User: The target is a SigE family RNA polymerase sigma factor from Nocardioidaceae.

Target sequence: MEFSEYVAARRTQLVRSAVLLGCPTADAEDLVQSTLTKALRSWSRVSRARQPDAYVYRILTNTLRDTRSRRWTDEVPTEVLPPTAAADDADVTTGLAVRRALAAMSREHREVLVLRFYADLSEAETAAALGIPAGTAKSRTARALAALAADDDIRSTRC

Starting minibinder: MEEEEEEEEELEKRAFKNLKTLEKYSKEVKKLVRERGDYDEEDLEIELLALIELMKGMLRGKPISPEEALERGERIYERMKRRQRRRR

Backbone model:
Amino acid sequence: MEFSEYVAARRTQLVRSAVLLGCPTADAEDLVQSTLTKALRSWSRVSRARQPDAYVYRILTNTLRDTRSRRWTDEVPTEVLPPTAAADDADVTTGLAVRRALAAMSREHREVLVLRFYADLSEAETAAALGIPAGTAKSRTARALAALAADDDIRSTRC
Amino acid sequence: MEEEEEEEEELEKRAFKNLKTLEKYSKEVKKLVRERGDYDEEDLEIELLALIELMKGMLRGKPISPEEALERGERIYERMKRRQRRRR
Repeated sequence: MEFSEYVAARRTQLVRSAVLLGCPTADAEDLVQSTLTKALRSWSRVSRARQPDAYVYRILTNTLRDTRSRRWTDEVPTEVLPPTAAADDADVTTGLAVRRALAAMSREHREVLVLRFYADLSEAETAAALGIPAGTAKSRTARALAALAADDDIRSTRC
Repeated sequence: MEEEEEEEEELEKRAFKNLKTLEKYSKEVKKLVRERGDYDEEDLEIELLALIELMKGMLRGKPISPEEALERGERIYERMKRRQRRRR
């Protein structure tokens, strides 16, 4: 698959994955552009890999960690804070509850949920993307799902 | 306290047992969303809501189909929109 074809097929998913992994929405396009630039430099190797998505998502998660280390945990500007209306409405907060629950999870749990179920990486691809054994990816995913299902915000969501 | 640990352990066992099914159904939900036409922010929100409904149903012992998950996601989304329109 040519790089341009890969980008056309994956760019939107990569941007959304970045947001779900904790990247501020305003930064997600730039993060993904940086990820794709790094993937391009190795594209002949990446395109021949059995799991090219795992390689690209490995770059994404590493790039996200570098940005978080530099900025998001220590120096959150006031205008980047959650909207003041975020808790106004239970129905509006259903989507916010999911993002809030993901944000409250450990990084390890958030990563496996987003990669396995939003990005559609297999267990093996997720393990490769995160640099962990496949058995660890499986057990961590099960624990992350259990934690998500037990979350008070998710449990209190009403139909 | 032992009851809470047993409930969490039960959820974990159910999650472990159903990982492949969740993976398959999650892809089906996304396929259904993309078949509806242009994929925009509304579709993204509906997709996330549907994926959560799918996961909740499976882990809580009331599994639903991808089609039902999408329908529930749409319904929840429409409720969100109606409340945003504000009534006096």

Every structure and binding outcome here comes from computation, not experiment.

With the starting design as the template, is the I52V/M55Q candidate predicted to bind worse?

Expert: Yes, worse. Binder M55 rests against target F117 and L145, whereas Q55 keeps only L145. The binder shifts, and its residue 52 moves from target V98 to L148 and A149. A polar amide probably suits this hydrophobic patch poorly, though either edit could be responsible. The template stays.

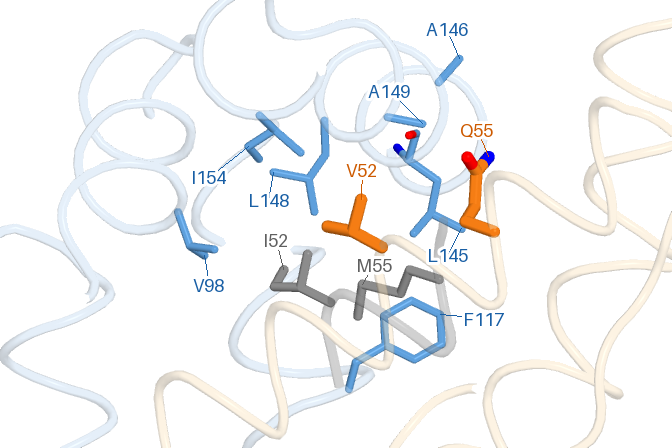
I52V/M55Q near target V98, F117 and L145, with old side chains gray, new ones orange and target residues blue. The close-ups each come from a single predicted structure, whose polar contacts are dashed; the text counts only contacts that most of the models share.

User: Classify the predicted effect of L22Y: affinity-enhancing, affinity-reducing or neutral.

Expert: Affinity-reducing in the predictions, so the leucine stays. Both side chains meet target F117, but binder L59 loses target A149. The larger, more polar ring may disturb how the binder sits.

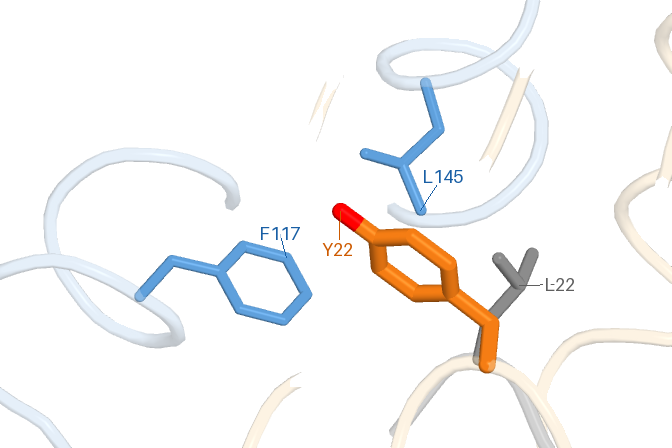
L22Y beside target F117 and L145, with the old binder laid onto the new pose.

User: Is F16N/L44M/L49V/R83K tolerated without loss of predicted affinity?

Expert: Yes, with predicted affinity about unchanged, and the template is kept. Binder N16 only grazes target K138 and A142, which F16 lies against, and M44 trades target Y118 for T12 while keeping R16. Binder V49 now brushes target V98, and residue 83 stays unengaged. New contacts, from binder L22 to target L145 and binder E41 to target R16, may offset the losses.

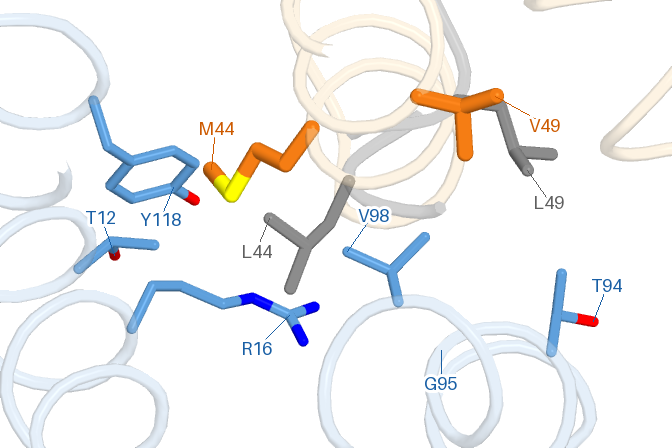
L44M and L49V with target T12, R16, V98 and Y118.

User: Is L49K/L59N expected to bind worse?

Expert: Yes, worse, and it is set aside. No reliable pose emerges, so its contacts are unknown. In the template, binder L59 sits on target L145 and A149, while L49 has no steady partner. Losing that hydrophobic contact is a plausible cause, but the added lysine may also matter.

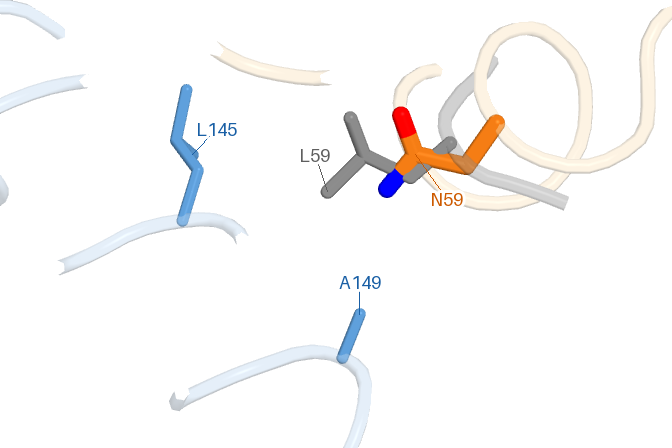
L59N near target L145 and A149, with the candidate laid onto the template's pose.

User: How do the predictions classify E23R/K27A?

Expert: As strongly affinity-reducing, so neither edit is kept. In the template, binder E23 forms a salt bridge with target R116, and binder K27 lies against target D120. The candidate cannot be placed with confidence, but it presumably sets one positive charge against another while removing a lysine beside an acid.

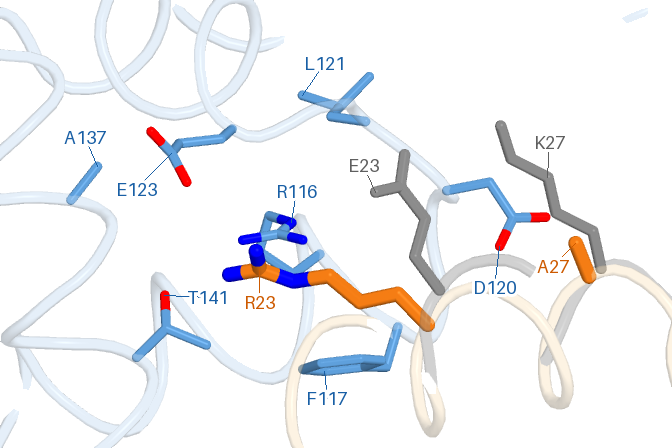
E23R/K27A near target R116 and D120, with the candidate laid onto the template's pose.

User: Is L11D/E23R/S26N/K27E tolerated?

Expert: No, much predicted affinity is lost, and the template stands. The pose is uncertain, but the old contacts suggest two repulsions: binder R23 with target R116, and binder E27 with target D120. An acid also replaces the binder leucine on target A146, and asparagine replaces a serine that grazes target F117. These effects cannot be separated.

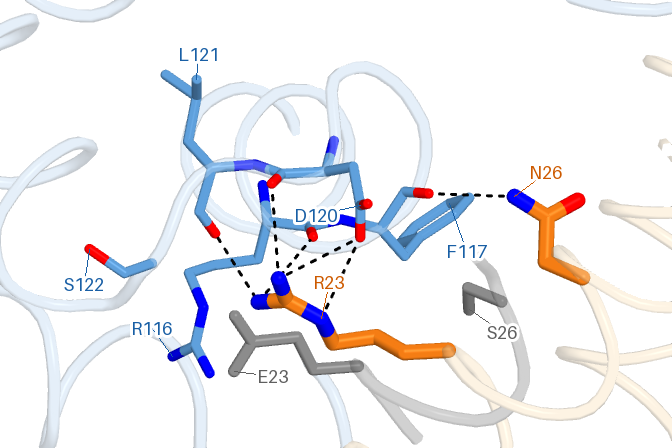
E23R and S26N with target R116, F117 and D120.

User: Is K56I predicted to bind worse?

Expert: No, better, and it becomes the template. Binder K56 contacts target I154, while I56 also reaches A149 and R158. A branched hydrophobic side chain probably fits this surface better, and it removes a positive charge near target arginines. Binder E7 also gains a salt bridge with target R155.

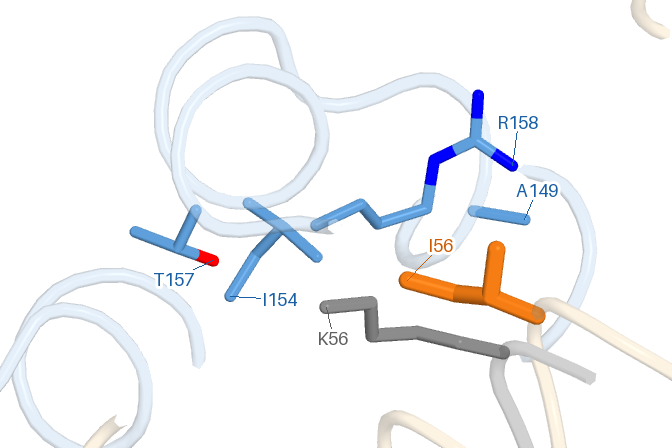
K56I among target A149, I154 and R158.

User: Is L22I computed to enhance affinity, reduce it or be neutral?

Expert: Roughly neutral, so the template keeps L22. Isoleucine holds the same contact with target F117, suggesting that an aliphatic side chain fits where tyrosine does less well. The bridge from binder E7 to target R155 disappears at little apparent cost.

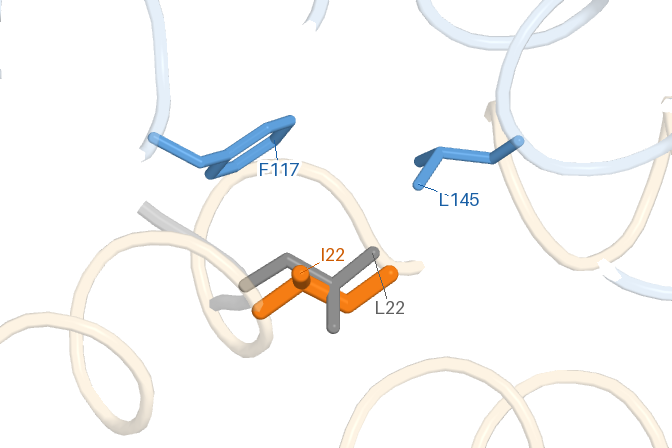
L22I beside target F117 and L145.

User: Is E7D/E8S/L19H/E53K tolerated without loss of modelled affinity?

Expert: No, modelled affinity falls sharply, and the edits are dropped. There is no dependable pose to inspect. In the template, binder E7 pairs with target R155, E8 touches target A146, L19 lies on target K138 and T141, and E53 grazes target R158. A polar histidine in the interface, or a lysine near arginine, could each contribute.

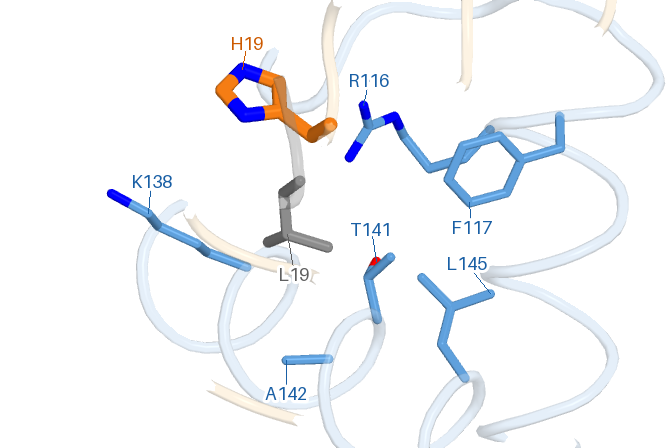
L19H with target K138, T141 and L145.

User: Is L49W/R86L expected to bind worse?

Expert: No, better, and both edits enter the template. Binder L49 touches only target V98, whereas the broad tryptophan ring spans V98, T157 and R158. Binder L48 also gains target V98. The improvement comes despite losing salt bridges to target R99 and R155 and a contact with L148. Binder residue 86 has no steady partner either way, so W49 is the likelier contributor, though it is not tested alone.

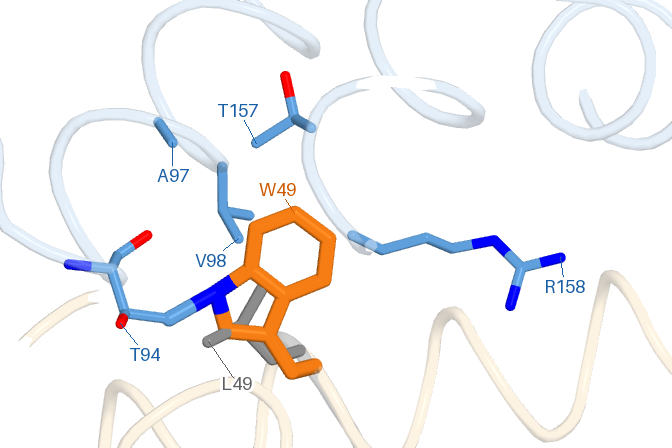
L49W with target V98, T157 and R158.

User: Classify the predicted effect of F16Y/L19M/E41P/Y77V.

Expert: Affinity-enhancing in the predictions, and all four edits are carried forward. Binder M19 keeps target T141 and exchanges K138 for R116 and L145, perhaps because its flexible chain fits between them. Binder Y16 retains the contacts with target K138 and A142, P41 newly brushes target D91 and T94, and residue 77 stays unengaged. Binder S26 settles onto target F117, and binder E45 hydrogen-bonds to the backbone of target V98. No single edit can take the credit.

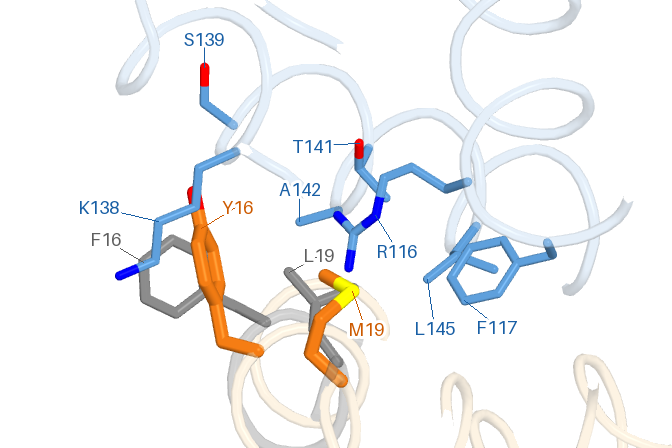
F16Y and L19M with target R116, K138, A142 and L145.

User: Is Y16F/P41I/E53M/L59F tolerated?

Expert: No, the predicted loss of affinity is large, and the template is unchanged. Binder M53 gives up the salt bridge from E53 to target R158, and I41 has no steady partner. Binder F16 keeps the tyrosine's contacts, while F59 adds target A146 to L145 and A149. The pose shifts, taking binder L11 off target A149 and A150, and binder I56 off target R158. Crowding by F59 and the missing charge pair are both plausible causes.

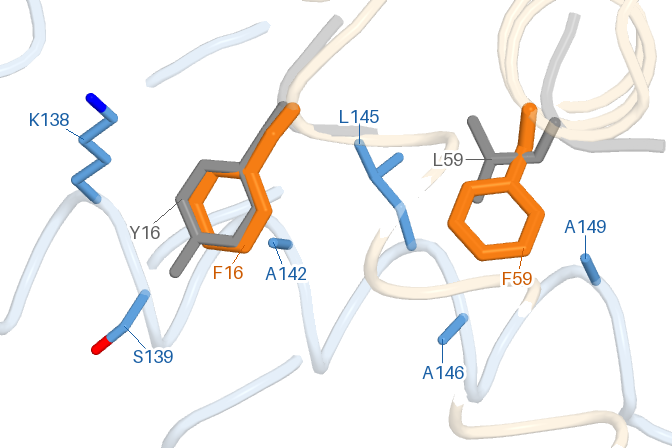
Y16F and L59F with target K138, A142, L145 and A149.

User: Is E12K/E45D/E53K/L59E predicted to bind worse?

Expert: Yes, far worse, so it is discarded. Binder residue 12 loses target A142 and R143, and residue 53 loses its bridge to target R158; both lysines may be repelled by those arginines. Binder D45 keeps the backbone hydrogen bond to target G95 but not to V98. Binder E59 puts a charge on the nonpolar target L145, A146 and A149. The pose also shifts, and binder L11 loses its contacts.

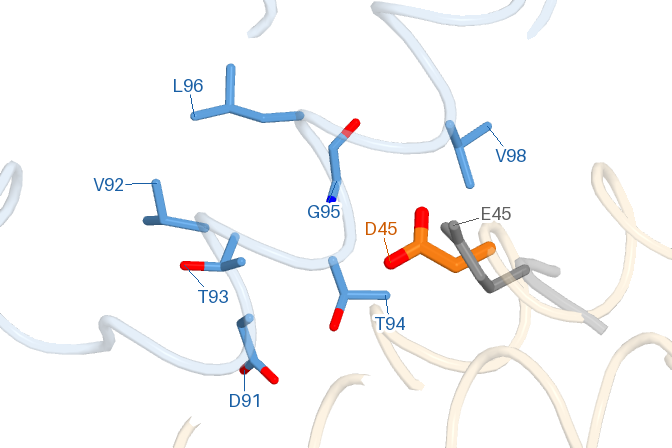
E45D near target G95 and V98.

User: How do the predictions classify A15G/Q84A?

Expert: As strongly affinity-reducing, so the template stays. Binder A15 tucks its methyl group against target A142 and L145. Glycine loses both contacts and may also loosen the helix, and binder L11 and Y16 lose some of their packing. Binder Q84 only skims target A90 and V92, and A84 loses that touch. A15G therefore seems the likelier cause, though it is not isolated.

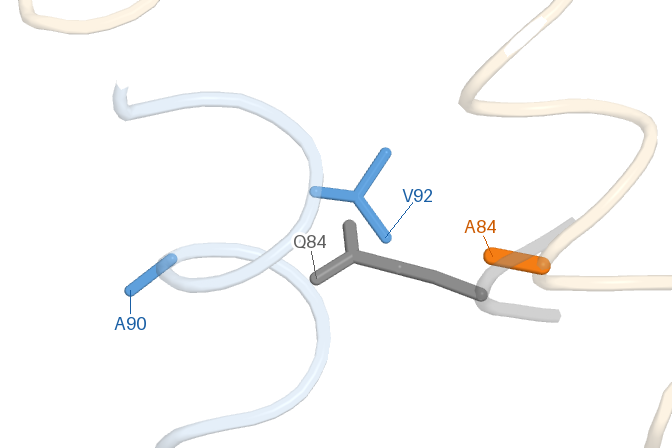
Q84A near target A90 and V92.

User: Is L11W/Y16E/S26A/L44F tolerated without loss of predicted affinity?

Expert: No, predicted affinity is lost, and the edits are not kept. Binder W11 abandons the leucine's contacts with target A146, A149 and A150, perhaps because it is too bulky, and E16 leaves target K138 and A142. Binder A26 still meets target F117, and F44 adds target L20 to R16 and Y118, but the gains apparently do not compensate.

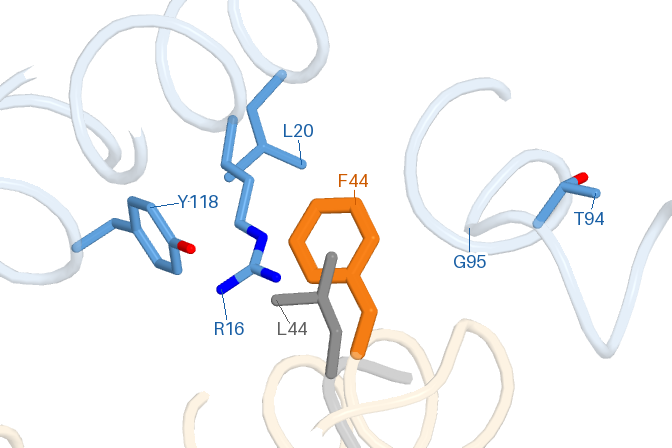
L44F with target R16, L20 and Y118.

User: Which design is best overall, and what does this target want from a binder?

Expert: The best carries F16Y/L19M/E41P/L49W/K56I/Y77V/R86L. It is predicted to bind far better than the start, with a confidently modelled interface.

Final sequence: MEEEEEEEEELEKRAYKNMKTLEKYSKEVKKLVRERGDYDPEDLEIELWALIELMIGMLRGKPISPEEALERGERIVERMKRRQRLRR

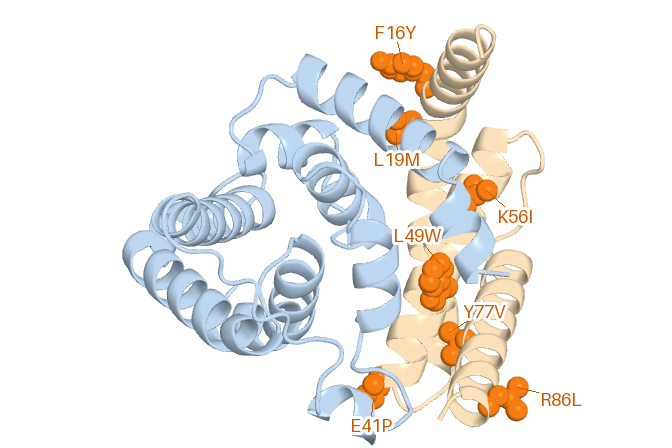
The final complex, with the target pale blue, the binder pale orange and side chains that differ from the start as orange spheres.

The predictions favor a closely fitted hydrophobic face. Binder L11, A15, M19, L22, M55 and L59 cover target F117 and the helix surface from T141 to A150. They also favor a branched hydrophobic residue at binder position 56, the only improvement isolated to one edit, and probably a large aromatic at 49, spanning target V98 and R158.

Around that face, they favor complementary charges: binder E23 with target R116, binder E53 with target R158, binder E12 near target R143, and binder K27 and K30 beside target D120.

They disfavor tyrosine at binder position 22, although isoleucine is tolerated. Judging only from combined edits, they also advise against positive charges at 12, 23 and 53, glycine at 15, polar residues at 55 and 59, and bulky aromatics at 11 and 59.